The target is an HTH deoR-type domain-containing protein from Actinomycetes.

Target sequence: MLPAARRQWLLEHLAGRGVVRITHIAQAMGVTPVTVRRDVNDLAAEGLVERVHGGVRLVADVSAESSGEDATPAIGMVVPSLDYYWPEVIRGAQDTAHEKCARLVLRGASYQVDDVRHQVEWMIGSGAVDALLVAPPTRGAGAEELLAWLTALPVPVVLVERSAVSGPYRQHVESVRTDHAAGAELAVRHLHLQGHRRIGLAISATSPTSGQVRDGWHHAMTDLGLPPAPEVSVAAYYEPGWAVDVDRVLDLCAEHDVTALVVHSDREAVSLVQRAEERGVRVPADLSVVAYDDEVARFAHPPLTAMRPPKYAVGSTAVHLALERLAQGPDRPVRRVVLSSELRERASTGARTEALR

Starting binder: NFDDFDLDREELYKFAKKHGLSQQQVVNLIILLQMFFVFGDLDKEDVKEKMKKYGISVEIFADFYKEFAKKFDEKPEDFEILIKELKND

This is the structural model for those sequences.
């Protein structure tokens, strides 16, 4: 395609589409992302497009969004973390909001009830949002009161990566989540099909998804009739306790002839594999390892087999649910969307050999 | 997920060796880049806290961005502003 034809095609492709990712443009044009970036830089220098985080949009579309801001739906999103797992959820939400001509108002919180409440109060008090996407704690002190408060707000609420009931009739709150228990079960079943029988679990002591991962692992081990294997609660890789915990996991693997290990989550899996190799335990030859989350698993050495939650689709679906609630009002039945993870097989897993370790 | 970036594992390994980085530090650099590309307008204090937690210097983060991510960034001036602010602190 000639350069002039590419420029014209790009301008026409961006029209009415909001922010479009460089890789999607490159795929649609049949060229490299480098070529698209050069064309975008030229058009930006001419004032025709704007480079933004995550992609490119027409300058005219920027003006139209500004002019229509008062009529544009605004969706508030409060997430417990900005640096792991949640960026892809947020990207899915952002892209979908832009495609649907809505604004996303984003606030970071934590896994603490009071912090979530504070951020939501700020959003509601500003009057700036028409609906909320939240990932509150659903268990523990104050969680039930927070959920009751959230469901009493004057705007629709969609739970993201959470499932809950509220009120005296224990009615379900509208939600979208990943089935992490099924994901953990899939990891075990994959290892079993490769011939592994003693399949251990290293599980985050603090993750809100640990209960589901444990349940899925335990269910699959029991359903398949597999022998008992170690389950170890581990500190986060950045905490002092991790050095002791990772060696304890590897010691128990050796003691119990464990040939495969599910590790929640990616960063712990990366650290564990490095430590295993320092101790002469080869991955996958001596120990197969499945990571969980697939945020960074493919960049490890060796690249890690991982369970991948559909994080982008979770964020996208959350926005769709919120907008559909706004359009159709309170009479629409509550929807509870559950999305499946997928296994990404890489070099950290392999067929079981005779256990001699 | 960094599916949009052409990150070559062998180039990441060479970078790690050059700068004396663990696998975990390289993975944490990737996480920091993902956070930057999703949000763009990051709070400097949040970035400093994460970099300290991750054991990553401002200089290494800047070098990593230049080598692996700058060619994909539609607004590289935002990153340059962030780095200048982090170095001046």
């Amino acid at each position: 395609m000639l350069p002039a034809a590419r420029r014209q095609w790009l301008l026409e492709h961006l029209a009415g589409r909001g922010v479009v990712r460089i890789t999607h443009i490159a795929q649609a044009m049949g060229v490299t992302p480098v070529t698209v970036r050069r064309d975008v830089n030229d058009l930006a220098a001419e004032g025709l497009v704007e480079r933004v985080h995550g992609g490119v949009r027409l300058v005219a579309d920027v003006s139209a969004e500004s002019s229509g801001e008062d009529a544009t739906p605004a969706i508030g999103m409060v997430v417990p973390s900005l640096d792991y797992y949640w960026p892809e959820v947020i990207r899915g939400a952002q892209d979908t909001a832009h495609e649907k001509c809505a604004r996303l108002v984003l606030r970071g919180a934590s896994y603490q009830v009071d912090d979530v409440r504070h951020q939501v109060e700020w959003m509601i008090g500003s009057g700036a949002v028409d609906a909320l996407l939240v990932a509150p704690p659903t268990r523990g002190a104050g969680a039930e009161e927070l959920l009751a408060w959230l469901t009493a707000l004057p705007v629709p609420v969609v739970l993201v990566e959470r499932s809950a009931v509220s009120g005296p009739y224990r009615q379900h709150v509208e939600s979208v989540r990943t089935d992490h228990a099924a994901g953990a079960e899939l990891a075990v079943r994959h290892l079993h099909l490769q011939g592994h029988r003693r399949i251990g679990l290293a599980i985050s002591a603090t993750s809100p998804t640990s209960g589901q991962v444990r349940d899925g692992w335990h269910h699959a081990m029991t359903d398949l009739g597999l022998p008992p294997a170690p389950e170890v609660s581990v500190a986060a890789y950045y905490e002092p306790g991790w050095a002791v915990d990772v060696d304890r996991v590897l010691d128990l693997c050796a003691e119990h002839d464990v040939t495969a290990l599910v590790v929640h989550s990616d960063r712990e899996a990366v650290s564990l594999v490095q430590r295993a190799e320092e101790r002469g335990v080869r991955v996958p030859a001596d120990l197969s390892v499945v990571a969980y989350d697939d945020e960074v698993a493919r960049f490890a050495h060796p690249p890690l087999t991982a369970m991948r939650p559909p994080k982008y689709a979770v964020g996208s679906t959350a926005v769709h649910l919120a907008l559909e609630r706004l359009a159709q009002g309170p009479d629409r039945p509550v929807r509870r969307v559950v999305l499946s993870s997928e296994l990404r097989e890489r070099a950290s897993t392999g067929a079981r050999t005779e256990a001699l370790r | 997920n960094f599916d949009d970036f052409d990150l070559d594992r062998e180039e990441l390994y060479k970078f790690a060796k050059k700068h004396g980085l663990s696998q975990q530090q390289v993975v944490n650099l990737i996480i920091l880049l993902q956070m930057f590309f999703v949000f763009g307008d990051l709070d400097k204090e949040d970035v400093k806290e994460k970099m300290k937690k991750y054991g990553i210097s401002v200089e290494i983060f800047a070098d990593f961005y230049k080598e692996f991510a700058k060619k994909f960034d539609e607004k590289p001036e935002d990153f340059e502003i962030l780095i200048k602010e982090l170095k001046n602190d």

All structures and binding outcomes here are computed predictions, and none comes from an experiment.

## Candidate 1

What does F36Q/P76W do to the starting binder, our first reference?

Result: Predicted affinity is about the same, so the reference stays. The binder shifts, position 36 loses its packing on target H53, and W76 finds no lasting partner. The H53 contact appears dispensable.

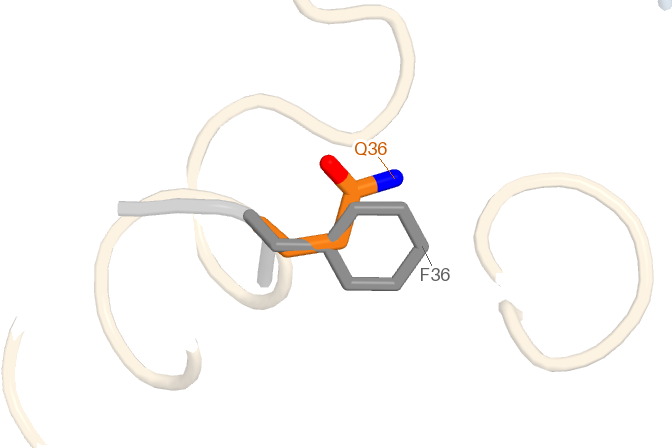
F36Q, with the old side chain gray and the new orange; target residues, blue in close-ups, are too distant to appear. Here and below, any dashes link polar atoms that lie close in one sampled model; only those that persist from model to model count as bonds in the text.

## Candidate 2

How does the binder fare with K50R/E74G?

Result: No real change in affinity is expected, and neither change is kept. R50 preserves lysine's salt bridge to target D83. Glycine in loop position 74 gives up contacts with target I22, R51 and G55, apparently at little cost.

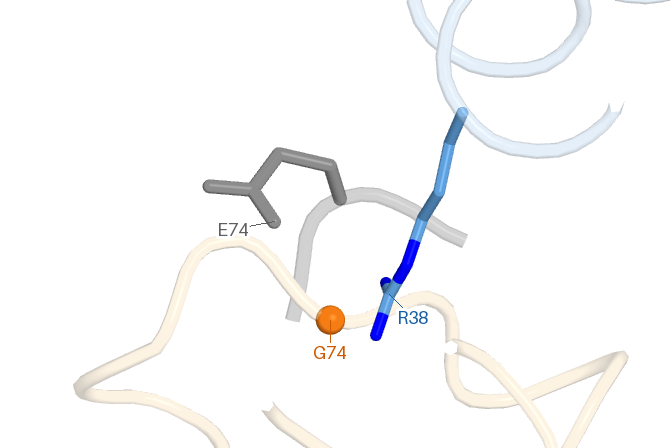
E74G, shown with target R38.

## Candidate 3

What follows from D3Q/F37L/F39M/K71R?

Result: The complex is predicted to be about as stable, leaving the reference in place. Q3 trades salt bridges to target R298 and R308 for a backbone hydrogen bond to R298. In helix 2, M39 still packs on target L82 and L106, though not I90, while L37 and the more distant R71 lose their contacts.

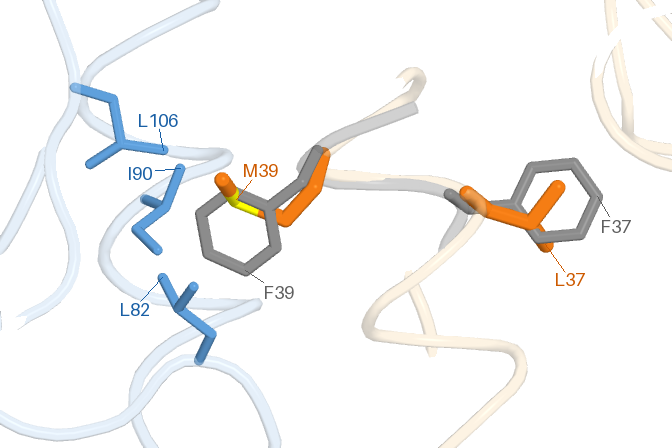
F39M and F37L, with target L82, I90 and L106.

## Candidate 4

Does F2E/D4P/F37I/P76V alter binding?

Result: Predicted affinity holds level, and the reference stands. Near the binder's N terminus, E2 and P4 both meet target R91, replacing contacts with R298 and F299 and two salt bridges. This loop seems able to settle in several ways.

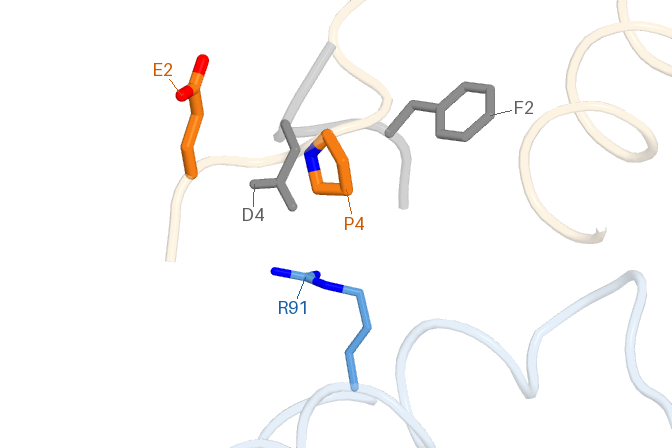
D4P and F2E, with target R91.

## Candidate 5

What happens with I30Y/M35R in helix 2?

Result: The pair is expected to reduce affinity and is dropped. Y30 still packs on target F299, and R35 even adds a salt bridge to target D83. However, the binder shifts and loses contacts elsewhere, so the larger side chains may fit poorly. Neither change is tested alone.

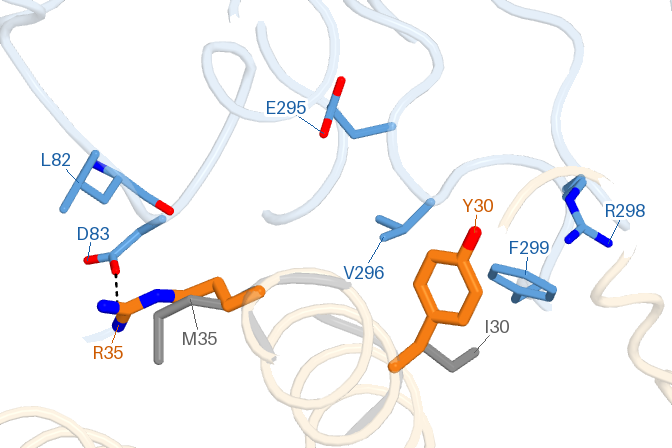
M35R and I30Y, with target residues including L82, D83 and F299.

## Candidate 6

Where does R9Q/K70L leave the complex?

Result: Its predicted stability is essentially unchanged, and so is the reference. In helix 1, Q9 keeps arginine's packing on target P303 but loses F299 and the hydrogen bond to H301. Position 70 has no persistent target contact either way.

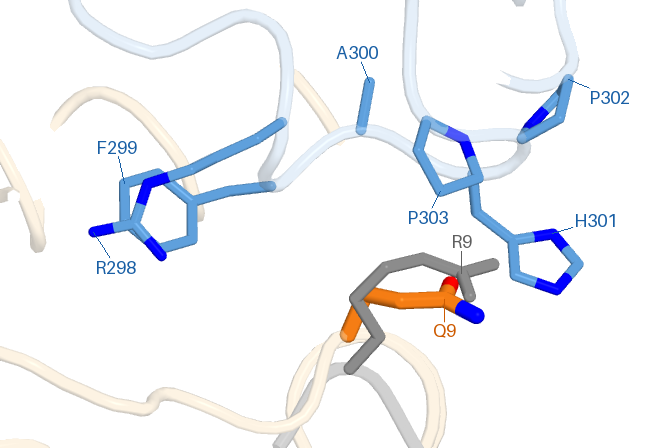
R9Q, beside target R298 through P303.

## Candidate 7

What is the effect of N1S/F37I/F39Y/P76E?

Result: Affinity is expected to stay similar, so nothing carries forward. Y39 retains phenylalanine's packing, adds target P87 and hydrogen-bonds to the backbone of target L82. Losses may offset this: S1 only grazes target E88, and I37 leaves target H53.

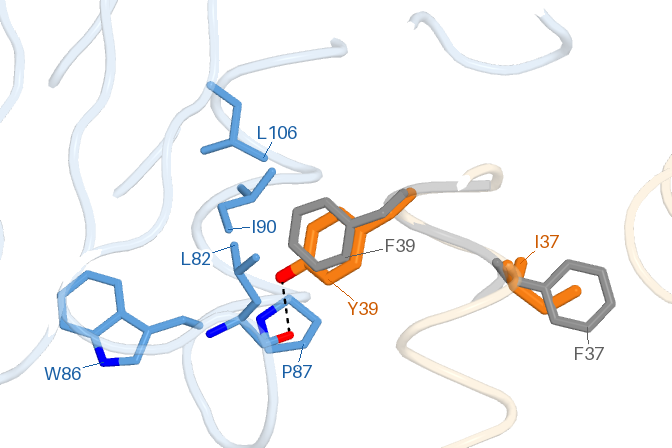
F39Y and F37I, with target L82, W86, P87, I90 and L106.

## Candidate 8

How does L12D/F39Y compare?

Result: Predicted binding matches the reference, which is retained. Y39 makes the same extra contacts again. Charged D12 in helix 1 abandons leucine's packing on target F299, but binder F5 now packs there and may compensate.

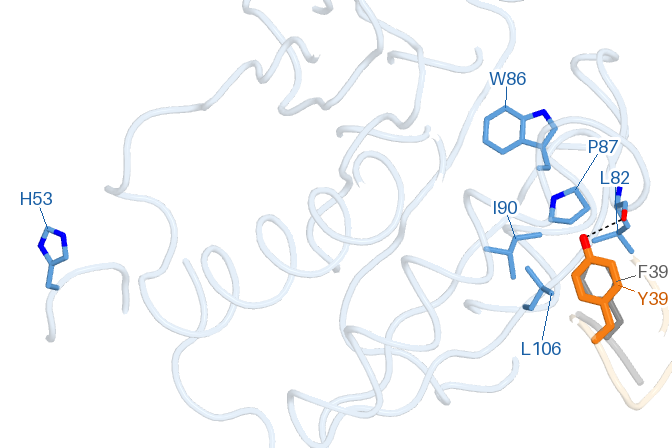
F39Y, with target residues including L82, P87, I90 and L106.

## Candidate 9

What comes of D4Y/L7I/Q24M/K53R?

Result: This set is predicted to stabilize the complex and becomes the reference. In helix 2, M24 gives up a hydrogen bond to the backbone of target R267 but extends its packing from Y237 and R267 to V270 and S271. Y4 packs on target R91 in place of forming salt bridges, while I7 and R53 keep their predecessors' partners. Broader nonpolar contact may help, though no single change can be credited.

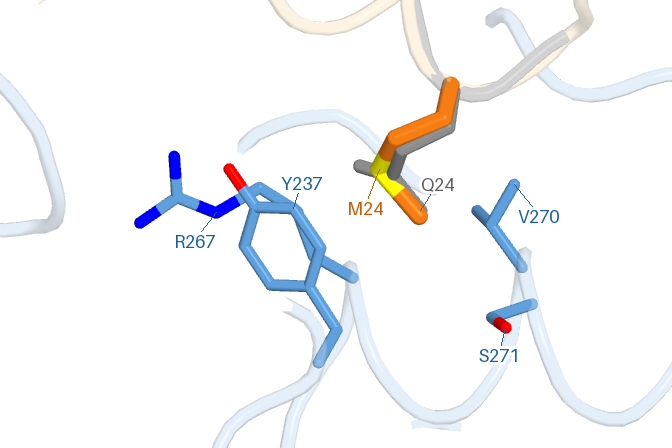
Q24M, with target Y237, R267, V270 and S271.

## Candidate 10

How does the new reference respond to M24Y/F39E?

Result: The changes are predicted to destabilize the complex and are discarded. Y24 loses all of methionine's packing and only brushes target Q274, suggesting the ring does not fit. E39 keeps target L82 but loses L106, placing a charge by a hydrophobic patch. Either could be responsible.

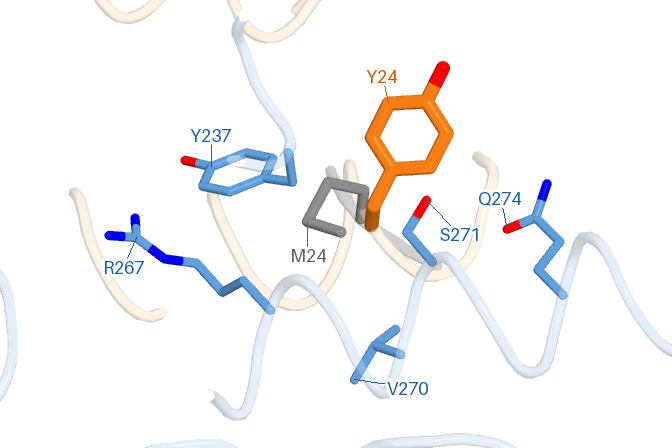
M24Y, with target Y237, R267, V270, S271 and Q274.

## Candidate 11

What does D3Y/L12N/Q34K/R53S bring?

Result: It is expected to reduce affinity, so the reference remains. Y3 loses the salt bridge to target R298, N12 scarcely reaches target F299, and S53 leaves target Y238. K34 does gain a salt bridge to target E295. Since earlier candidates tolerate contact losses at 3 and 12, the cost may be cumulative or lie elsewhere.

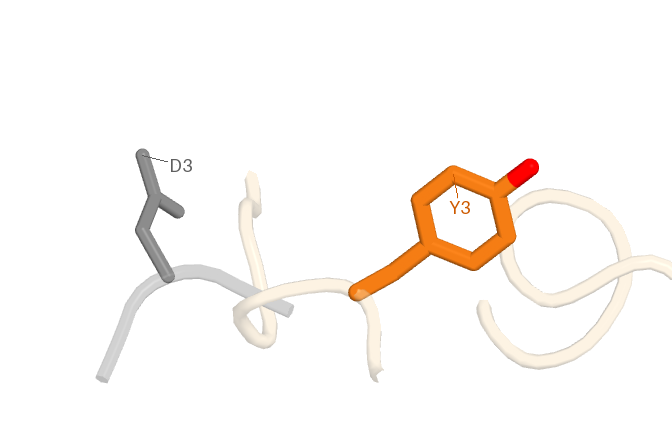
D3Y, with no target residue near enough to draw.

## Candidate 12

What about Q23R/D46Y?

Result: The pair is expected to enhance affinity and is adopted as the reference. R23 in helix 2 keeps glutamine's contacts with target H301, packs on Q274 and reaches E277 for a salt bridge. In helix 3, where D46 had no stable partner, Y46 packs on target L82 and hydrogen-bonds to its backbone. Both additions plausibly contribute.

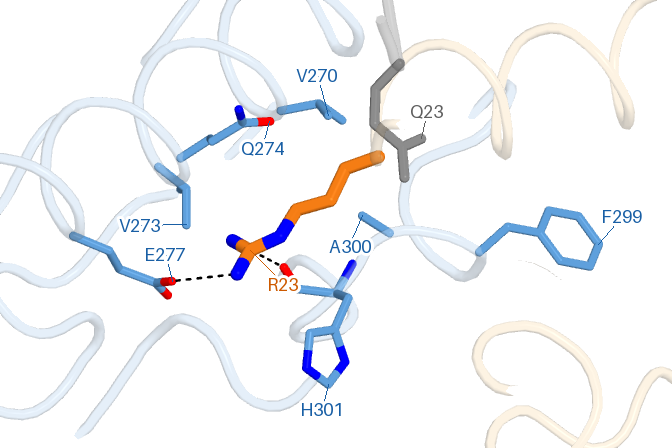
Q23R, with target residues including Q274, E277 and H301.

## Candidate 13

Does N1S/A69G make a difference?

Result: Little difference in affinity is predicted, and the reference is kept. S1 replaces packing on target R308 with hydrogen bonds to R308 and R91, perhaps worth little at a chain end. Position 69 in helix 4 stays off the interface.

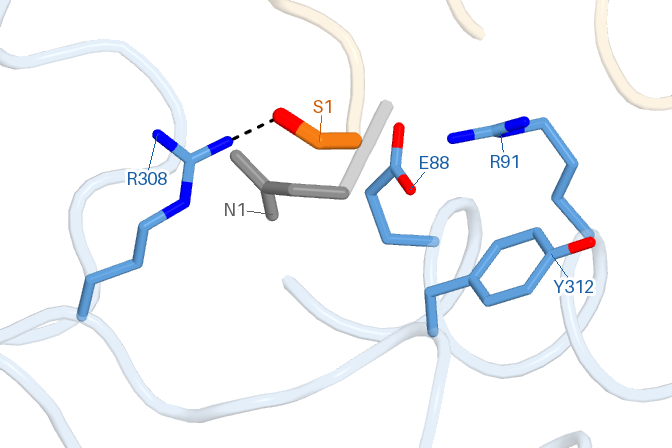
N1S, with target E88, R91, R308 and Y312.

## Candidate 14

How does F2H/I7V/V38I/K50R perform?

Result: Predicted stability is comparable, so these changes are set aside. I38 adds target I90 to valine's contacts, while the shorter V7 nearly loses target F299. H2 and R50 keep their target partners, E88 and D83. Gain and loss may cancel.

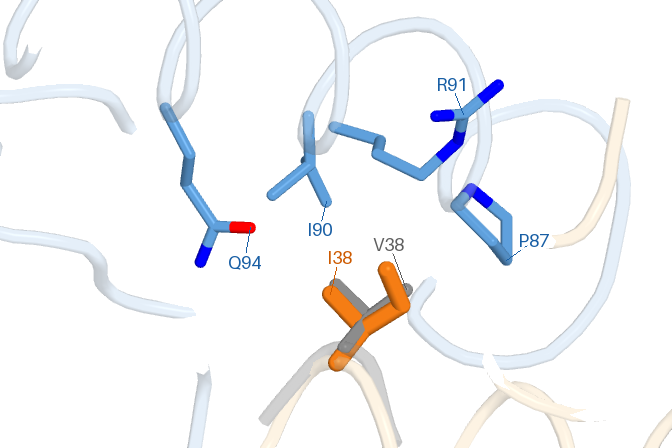
V38I, with target P87, I90, R91 and Q94.

## Candidate 15

What is the outcome of D3Q/F5Y/M24Q/K50R?

Result: Expected affinity is much the same, and the reference holds. Q3 loses its salt bridge to target R298, while Y5 adds packing there. Q24 loses target R267 but packs on Y237 and V270 and hydrogen-bonds to the backbone of S271, so methionine does not appear essential.

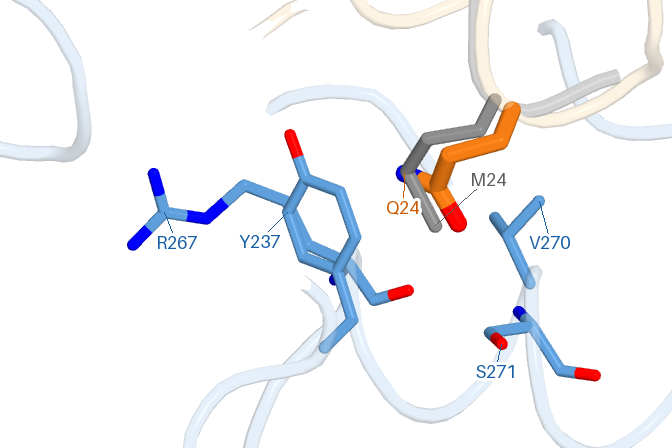
M24Q, with target Y237, R267, V270 and S271.

## Which design is best overall?

Candidate 12, carrying D4Y/L7I/Q23R/Q24M/D46Y/K53R, is predicted to bind more tightly than the starting design.

Final binder: NFDYFDIDREELYKFAKKHGLSRMQVVNLIILLQMFFVFGDLDKEYVKEKMKRYGISVEIFADFYKEFAKKFDEKPEDFEILIKELKND

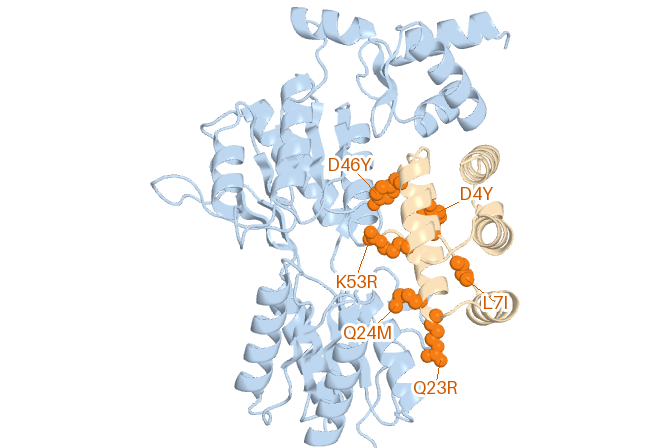
The final complex, with the target pale blue, the binder pale orange and changed side chains as orange spheres.

## What does this target want from a binder?

The predictions favor nonpolar packing centered on helix 2. Binder V27, I30 and I31 cover target V296 and F299, with I7 and L12 also on F299. Position 39 suits phenylalanine, tyrosine or methionine against target L82 and L106. Position 24 accepts flexible methionine or glutamine beside target Y237 and V270.

Around this core, the predictions favor arginine at 23 reaching target E277, together with tyrosine at 46 on target L82. Lysine and arginine serve equally at 50, opposite target D83. The first few binder residues and positions 36, 37, 74 and 76 tolerate variety.

The combinations to avoid are I30Y/M35R, M24Y/F39E and D3Y/L12N/Q34K/R53S. Two of them add a salt bridge yet lower predicted affinity, which suggests that a new charge pair helps only when the surrounding fit is preserved.